# Mutating a minibinder against an Actinocorallia SCP-2 family protein

The target is an SCP-2 sterol transfer family protein from Actinocorallia, or possibly one domain of it.

Target sequence: MDDAPAESPFSQRVISLTRSWPHLRVERADCGVGVALTVDGGQVAHLHDDDAELLVGRASVDRIRPALECAGRIIPDGPAIRVRLEGESDVKLLLTLLSVAIKARRTEEGNGPWCRVARHRLAVP

Starting binder sequence: MKKGYKKKLKKLLKKEKPYLSKAEQKIFKVAIDFINDDDEKDEVGYKAIKNDMKYLKKEKLKQ

In silico complex, binder last:
């Protein structure tokens, strides 16, 4: 199953663990690659392979960034944080970050392209 | 019933801090700040944050 479709076991575990979260829906990602978790029609998370991107908001990223001296498993990127899902601890931490992204969505407008795939498309000449 | 989710999480974070990396501590601090003690809809966030901290402690103790 390591060569499974677009979703890794850890991404599927995130989806399974959040299935009961109110107002959270699982949809095809806006960028066309992988899966999105949405709230009120807005993408707050993007799951693709072993990477998860969470739109937590710039203020939240700025607060977390100084503590992120460890390697590339938690990577700040604009208003988002990218987490590589390599184990159960990463999945759990992602659920916490998802709770932030959900709350930030209710106070942020962030409907523009924000995931790495979408932003890469816009940067190509 | 509106129950001190934020206060409970802050208390738990202080207790669990020795088992958490600096990045983890900051992430939990940010998440807790978004919790509203008077918003029953924050129960999901409360449970997620609580369970995550407890899980990370258990994993640290196994090692």
């Amino acid at each position: 199953m390591d060569d499974a479709p677009a979703e890794s076991p850890f991404s599927q575990r995130v989806i399974s663990l959040t299935r009961s979260w109110p107002h959270l829906r699982v949809e095809r990602a806006d960028c066309g690659v992988g899966v999105a978790l949405t709230v009120d029609g807005g993408q707050v998370a993007h799951l693709h392979d072993d990477d998860a991107e969470l739109l937590v908001g710039r203020a939240s990223v700025d607060r977390i960034r100084p503590a992120l001296e460890c390697a590339g498993r938690i990577i700040p990127d604009g208003p988002a944080i990218r987490v590589r899902l390599e184990g159960e601890s990463d999945v759990k931490l992602l659920l916490t970050l998802l709770s932030v992204a959900i709350k930030a969505r209710r106070t942020e407008e962030g409907n523009g392209p924000w995931c790495r795939v979408a932003r890469h498309r816009l940067a190509v000449p | 019933m509106k129950k001190g989710y934020k206060k409970k999480l802050k208390k738990l974070l202080k207790k669990e801090k020795p088992y958490l990396s600096k990045a983890e501590q900051k992430i939990f601090k940010v998440a807790i700040d978004f919790i509203n003690d008077d918003d029953e809809k924050d129960e999901v966030g409360y449970k997620a944050i609580k369970n995550d901290m407890k899980y990370l402690k258990k994993e640290k103790l196994k090692q």

All structures and mutation effects described here are inferred from computational prediction, not measured.

## Round 1: I27F+F28L+F34R

All three mutations lie in binder helix 2. I27 packs against target I64, L93 and L97, F28 against target L93 and T96, and F34 against target V100 and K103.

The combination is predicted to impair binding severely, and the starting design remains the baseline. No reliable bound arrangement emerges. Reshaping two neighboring hydrophobic side chains may spoil the fit, and R34 would bring a positive charge toward target K103, but these effects cannot be separated.

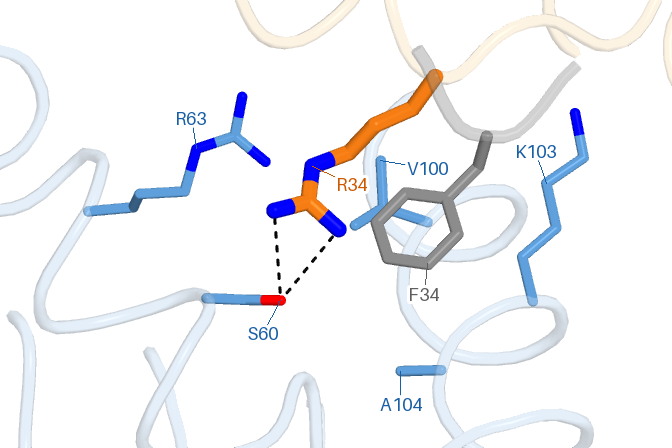
F34R is shown near target V100, K103 and A104, with the old side chain gray, the new one orange and target residues blue. The close-ups each come from a single predicted structure, whose polar contacts are dashed; the discussion ignores those that don't recur across predictions.

## Round 2: A48S+D52G+K54E

In binder helix 3, A48 rests on target W21, while D52 lies against target K92 and hydrogen-bonds to T96. Binder K54 has no consistent partner.

These changes are predicted to impair binding greatly and are dropped. The binder's placement becomes uncertain. D52G is a plausible cause, since glycine removes the hydrogen-bonding side chain and tends to destabilize helices, but it is not tested alone.

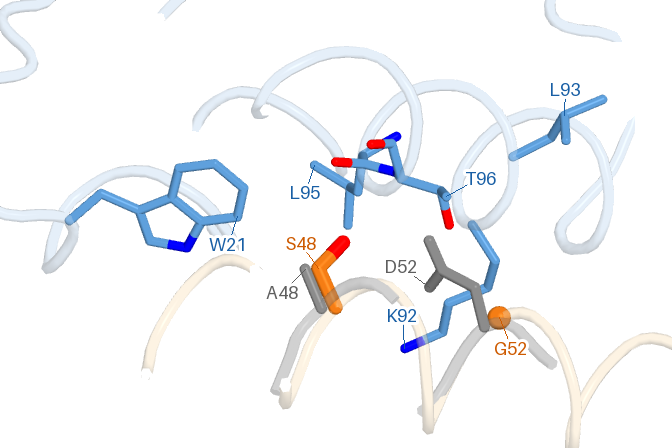
A48S and D52G are shown with target W21, K92, L93, L95 and T96.

## Round 3: I27H

This mutation changes only binder I27, which sits among target I64, L93 and L97.

Histidine is predicted to impair binding sharply, so isoleucine stays. The model cannot place the variant with confidence. A flat, polar ring probably suits these aliphatic surroundings poorly. Phenylalanine in round 1 also put a ring here, so shape may matter as well as polarity.

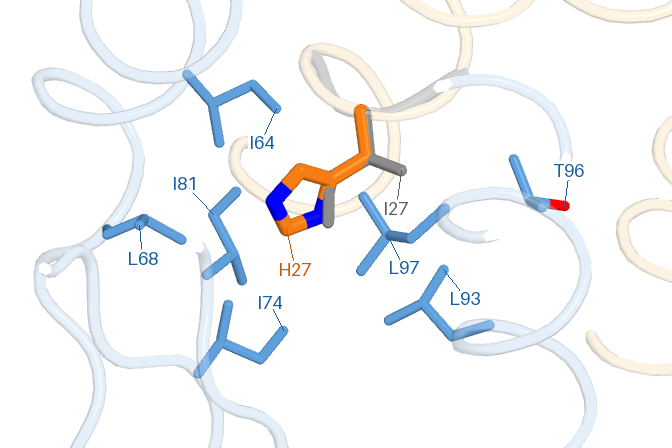
I27H, overlaid on the baseline's pose, is shown near target I64, L93 and L97.

## Round 4: K26R+D42E+A48D

Binder K26, in helix 2, lies along target R63, I64 and A67. In helix 3, D42 forms a salt bridge with target K103, and A48 touches target W21.

The set is predicted to impair binding heavily and is discarded. There is no dependable complex to inspect. Two mutations preserve charge, whereas A48D presses a carboxylate toward a tryptophan. The cost of stripping water from that charge makes it the likeliest suspect.

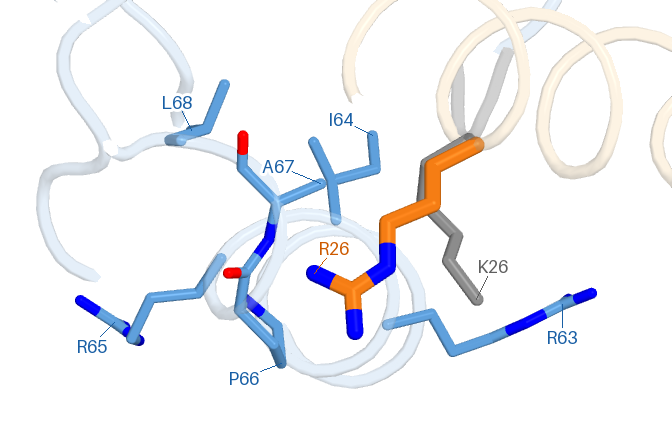
K26R, superimposed on the baseline's pose, appears beside target R63, I64 and A67.

## Round 5: N36D

N36, in the binder loop between helices 2 and 3, only grazes target K103.

Aspartate is predicted to improve binding, and this variant becomes the baseline. D36 forms a salt bridge with target K103. Because asparagine and aspartate are nearly the same size, the added negative charge probably explains the gain. Packing also shifts elsewhere: binder D42 settles against target K103, while binder K26 leaves target R63 and I64.

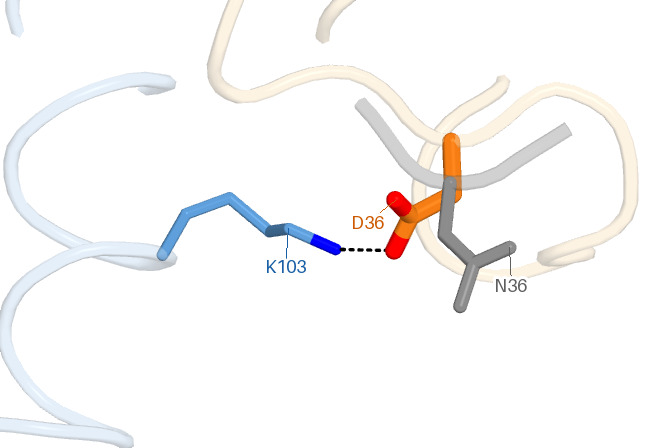
N36D is shown with target K103.

## Round 6: K41I+G45I+A48S

Along binder helix 3, K41 sits near the like-charged target R106, G45 hardly reaches target S99, and A48 contacts target W21 and L95.

Together these mutations are predicted to improve binding, and all three join N36D in the baseline. I41 packs against target P22 and I102, I45 against target S99 and K103, and S48 against target W21 without reaching L95. Relieving repulsion and filling the space above a glycine are both plausible benefits, though no mutation can claim the credit alone. Serine at 48, also present in round 2, is evidently tolerable in this setting.

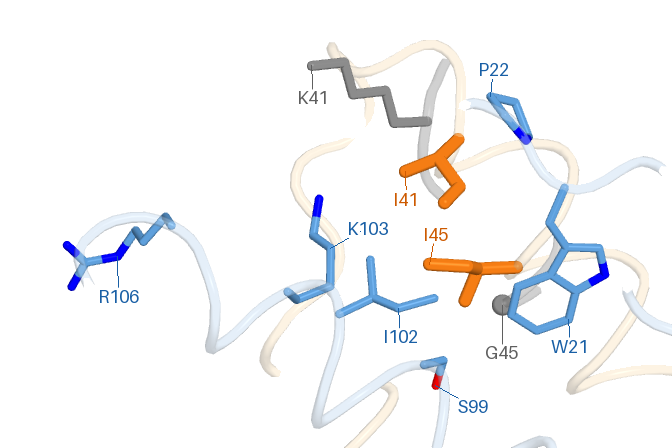
K41I and G45I are shown among target P22, S99, I102, K103 and R106.

## Round 7: V30T+I45R+L56F

Binder V30, in helix 2, contacts target R63, I64 and V100. In helix 3, I45 meets target S99 and K103, and L56 meets target S89 and L93.

This trio is predicted to impair binding strongly, leaving the baseline as it is. T30 loses target V100, R45 moves to target W21 and I102, and F56 adds target K92. Binder I27 also loses target I64 and T96. A hydroxyl in a nonpolar patch and an arginine near a positively charged surface could each contribute.

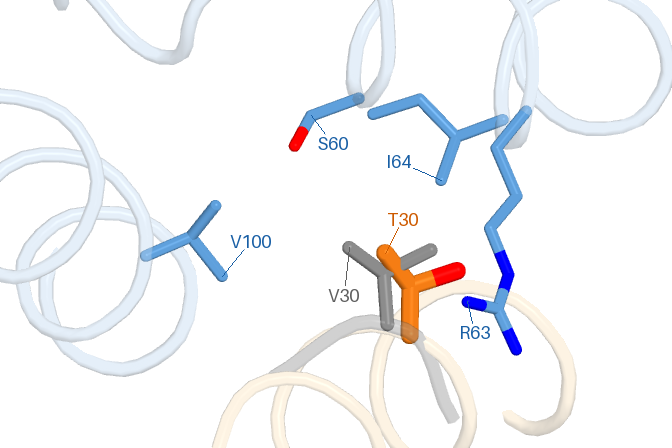
V30T is shown with target S60, R63, I64 and V100.

## Round 8: A23T

A23, early in binder helix 2, brushes target A67 and L68.

Threonine is predicted to leave binding about the same and is not kept. It hydrogen-bonds to the backbone of target A67. At the rim of an interface, such a bond may simply replace one to water.

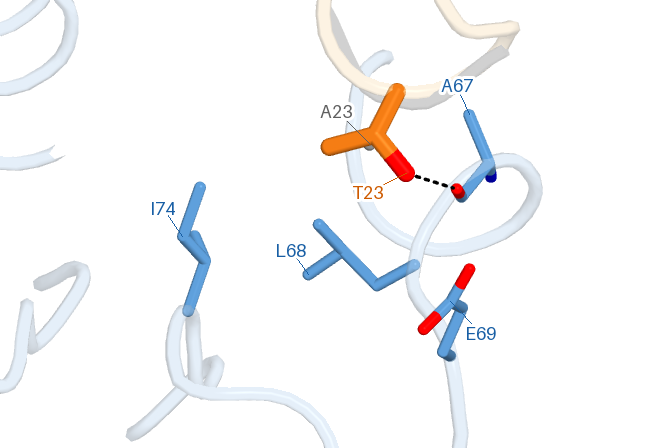
A23T is shown near target A67, L68, E69 and I74.

## Round 9: F34M+V44A+D52E

Binder F34 covers target V100, K103 and A104, and V44 lies on target W21 and P22. Binder D52 contacts target K92 and hydrogen-bonds to T96.

Predicted binding hardly changes, so the baseline stands. M34 keeps the same partners, A44 loses target P22, and E52 preserves the hydrogen bond while adding packing against target L95 and T96. Each replacement retains the original's nonpolar or acidic character, which may explain the tolerance, although gains and losses could also cancel.

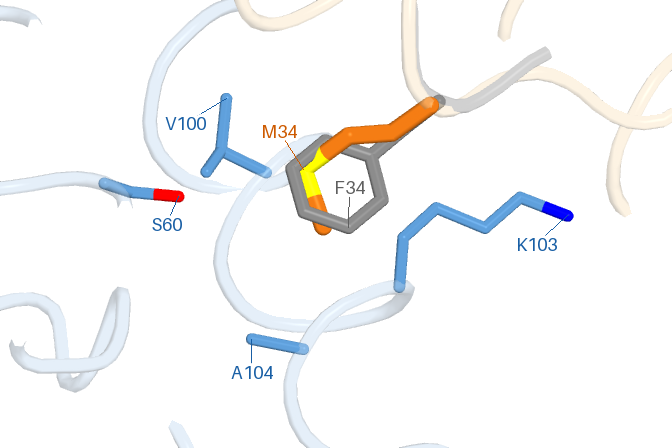
F34M is shown with target S60, V100, K103 and A104.

## Round 10: K8R

K8, in binder helix 1, makes no persistent contact with the target.

No appreciable effect on binding is predicted, and lysine is retained. Arginine finds no partner either, as expected of a charge-preserving swap away from the interface.

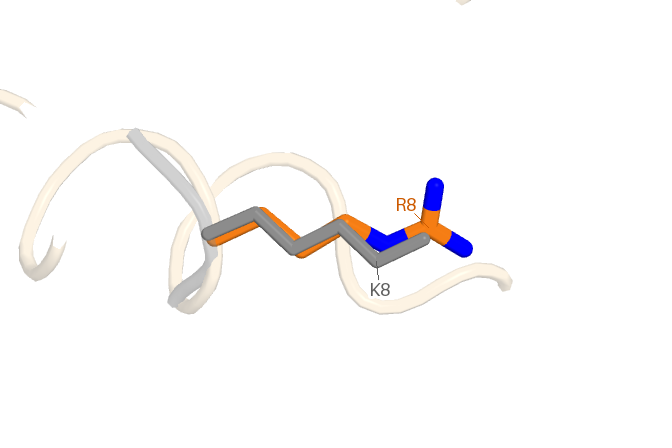
K8R is shown, with no target residue near enough to draw.

## Round 11: K26E

In the baseline, binder K26 runs along target R63, I64 and A67.

Reversing its charge is predicted to make little difference to binding, and the mutation is set aside. E26 forms a salt bridge with target R63 and keeps I64, but loses A67. The lost packing may offset the attraction, and target R63 already has an acidic partner in binder D33.

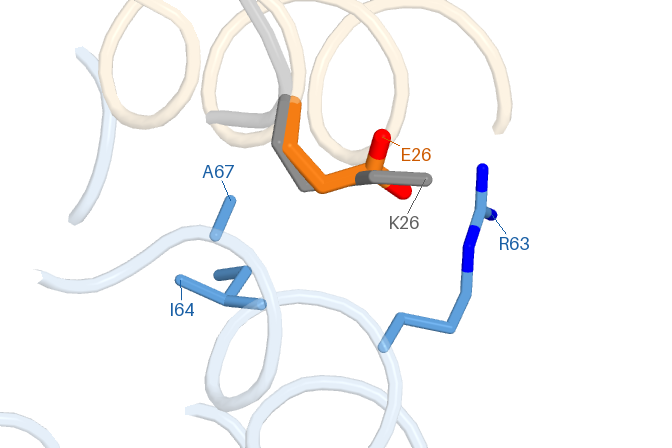
K26E is shown beside target R63, I64 and A67.

## Round 12: Y55L

Y55, toward the end of binder helix 3, lies across target E88, S89 and K92.

Leucine is predicted to impair binding, so tyrosine stays. L55 touches the same three residues, so the contacts alone do not readily explain the result. Target L93 does exchange binder L56 for I27, suggesting a small shift. Tyrosine's broad ring and hydroxyl may suit this polar patch better.

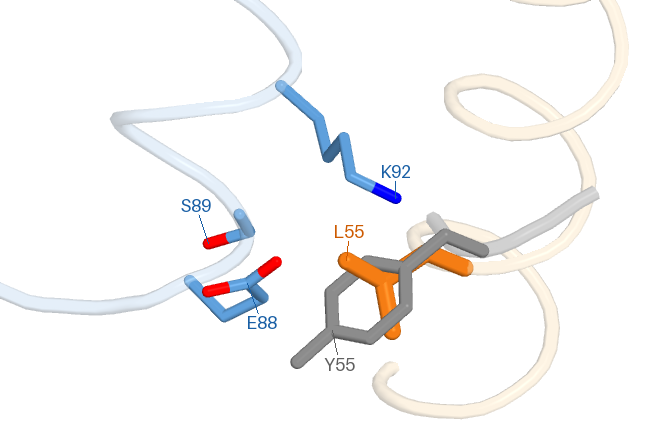
Y55L is shown against target E88, S89 and K92.

## Round 13: S48V

Binder S48, in helix 3, rests against target W21.

With valine, predicted binding is essentially unchanged, and the baseline keeps serine. V48 holds target W21 and also reaches L95. The position seems to have room for a branched side chain without rewarding the extra contact.

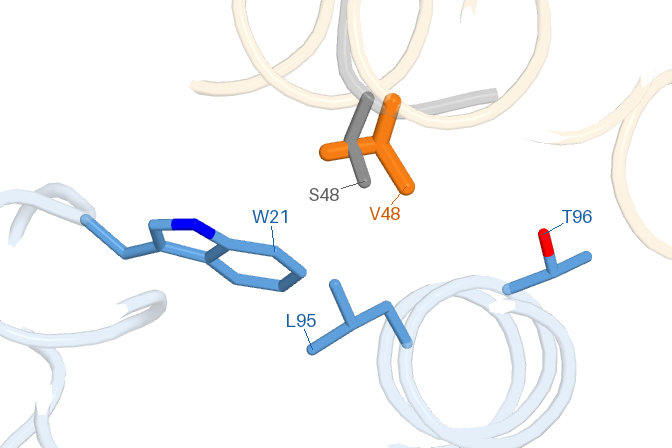
S48V is shown with target W21, L95 and T96.

## Round 14: V30L

Binder V30 sits against target R63, I64 and V100.

Leucine is predicted neither to improve nor to impair binding noticeably, and is not adopted. L30 keeps those partners and adds target S60. Meanwhile binder K26 loses target R63 and binder I27 loses target I64, so the longer side chain may gain contact at its neighbors' expense.

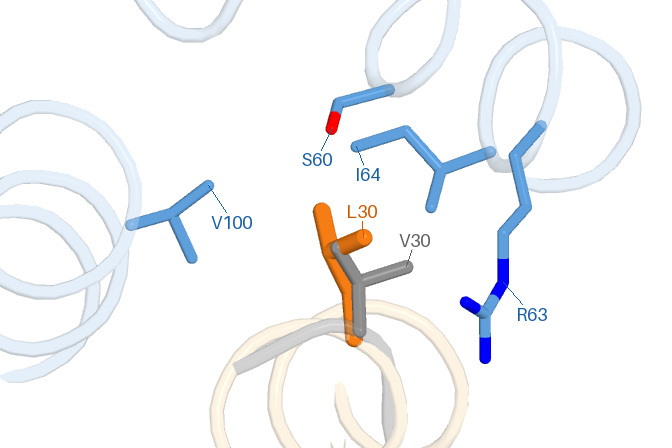
V30L is shown among target S60, R63, I64 and V100.

## Round 15: K22R+V30Q+D39G

In binder helix 2, K22 skims target A67, and V30 contacts target R63, I64 and V100. Binder loop residue D39 forms a salt bridge with target K103.

A large impairment of binding is predicted, and none of the three is carried forward. R22 and G39 have no lasting target contacts, Q30 keeps only target I64, and binder K26 and I27 both lose that residue. The missing salt bridge may matter. So may polarity at 30, since both threonine and glutamine lose target V100 while leucine keeps it, though neither polar residue is tested alone.

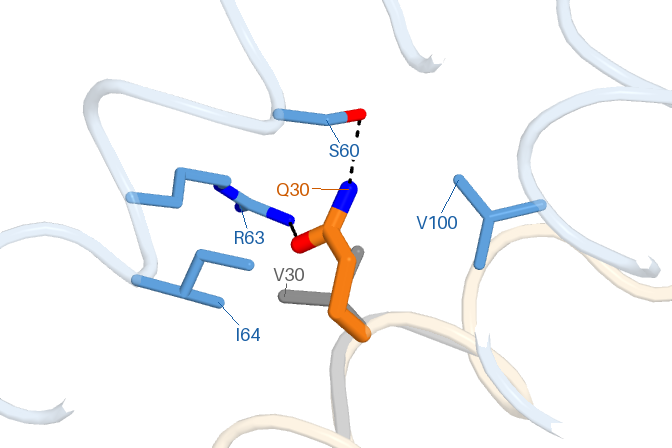
V30Q is shown near target S60, R63, I64 and V100.

## Round 16: K22M+I41M+S48I

Binder K22 lightly touches target A67, I41 packs against target P22 and I102, and S48 meets target W21.

The combination is predicted to bind about as well as the baseline, which is retained. M22 remains marginal, M41 trades target I102 for W21, and I48 adds target L95. This side of helix 3 appears to accept several nonpolar shapes.

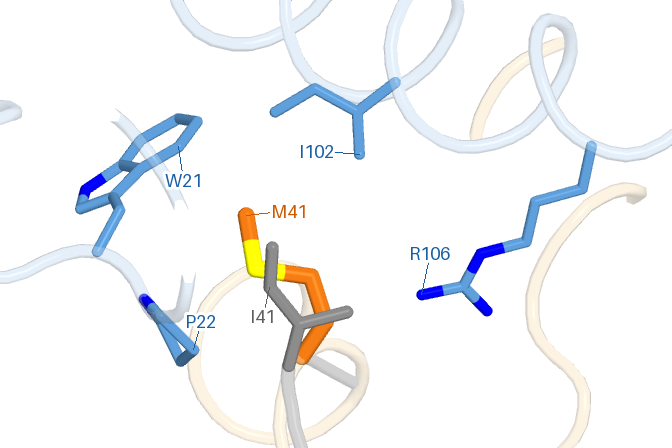
I41M is shown with target W21, P22, I102 and R106.

## Round 17: Y55M

Binder Y55 spans target E88, S89 and K92.

Methionine is predicted to impair binding and is rejected. M55 keeps only target K92, and target L93 again exchanges binder L56 for I27. Since leucine and methionine both fall short, the ring, its hydroxyl or both probably contribute something that these nonaromatic side chains lack.

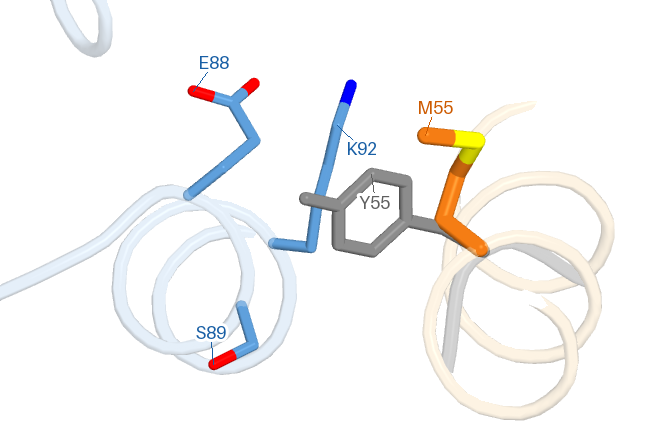
Y55M is shown beside target E88, S89 and K92.

## The final design

The best design is the round 6 baseline, carrying N36D+K41I+G45I+A48S. It is predicted to bind far better than the starting design, and its interface is modelled with confidence.

Final binder sequence: MKKGYKKKLKKLLKKEKPYLSKAEQKIFKVAIDFIDDDDEIDEVIYKSIKNDMKYLKKEKLKQ

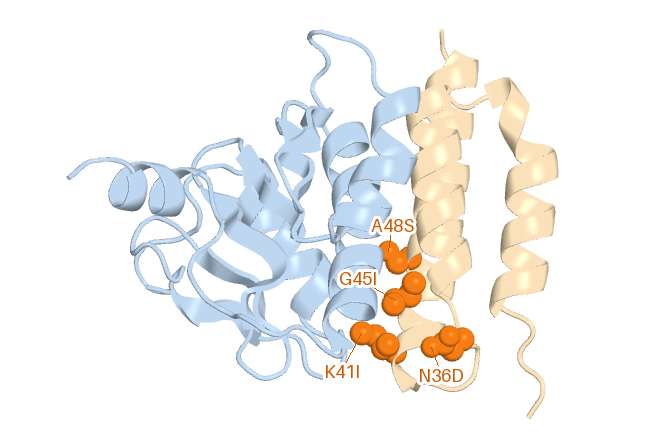
The whole final complex is shown with the target pale blue, the binder pale orange and side chains that differ from the start as orange spheres.

## What this target wants from a binder

The predictions favor a hydrophobic face on binder helix 2, where I27, F28, V30 and F34 cover target I64, L93, T96, L97 and V100. Isoleucine is the supported choice at 27. Position 30 accepts valine or leucine, and methionine at 34 is tolerated within a combination.

Around target K103, the predictions favor acidic side chains at binder positions 36, 39 and 42, with the clearest evidence for D36. On helix 3, they favor nonpolar residues at 41 and 45, against target P22, S99, I102 and K103, and an uncharged residue at 48, beside target W21. Binder position 52 appears to suit an acid that hydrogen-bonds to target T96, and position 55 prefers tyrosine over target E88, S89 and K92.

The clearest choices to avoid are histidine at binder position 27 and leucine or methionine at 55. Evidence from combinations also cautions against polar residues at 30, arginine at 34 or 45, aspartate at 48, and glycine at 39 or 52. New contacts at 23, 26 and 48 bring no clear predicted gain, so an added contact is not enough by itself to make a better design.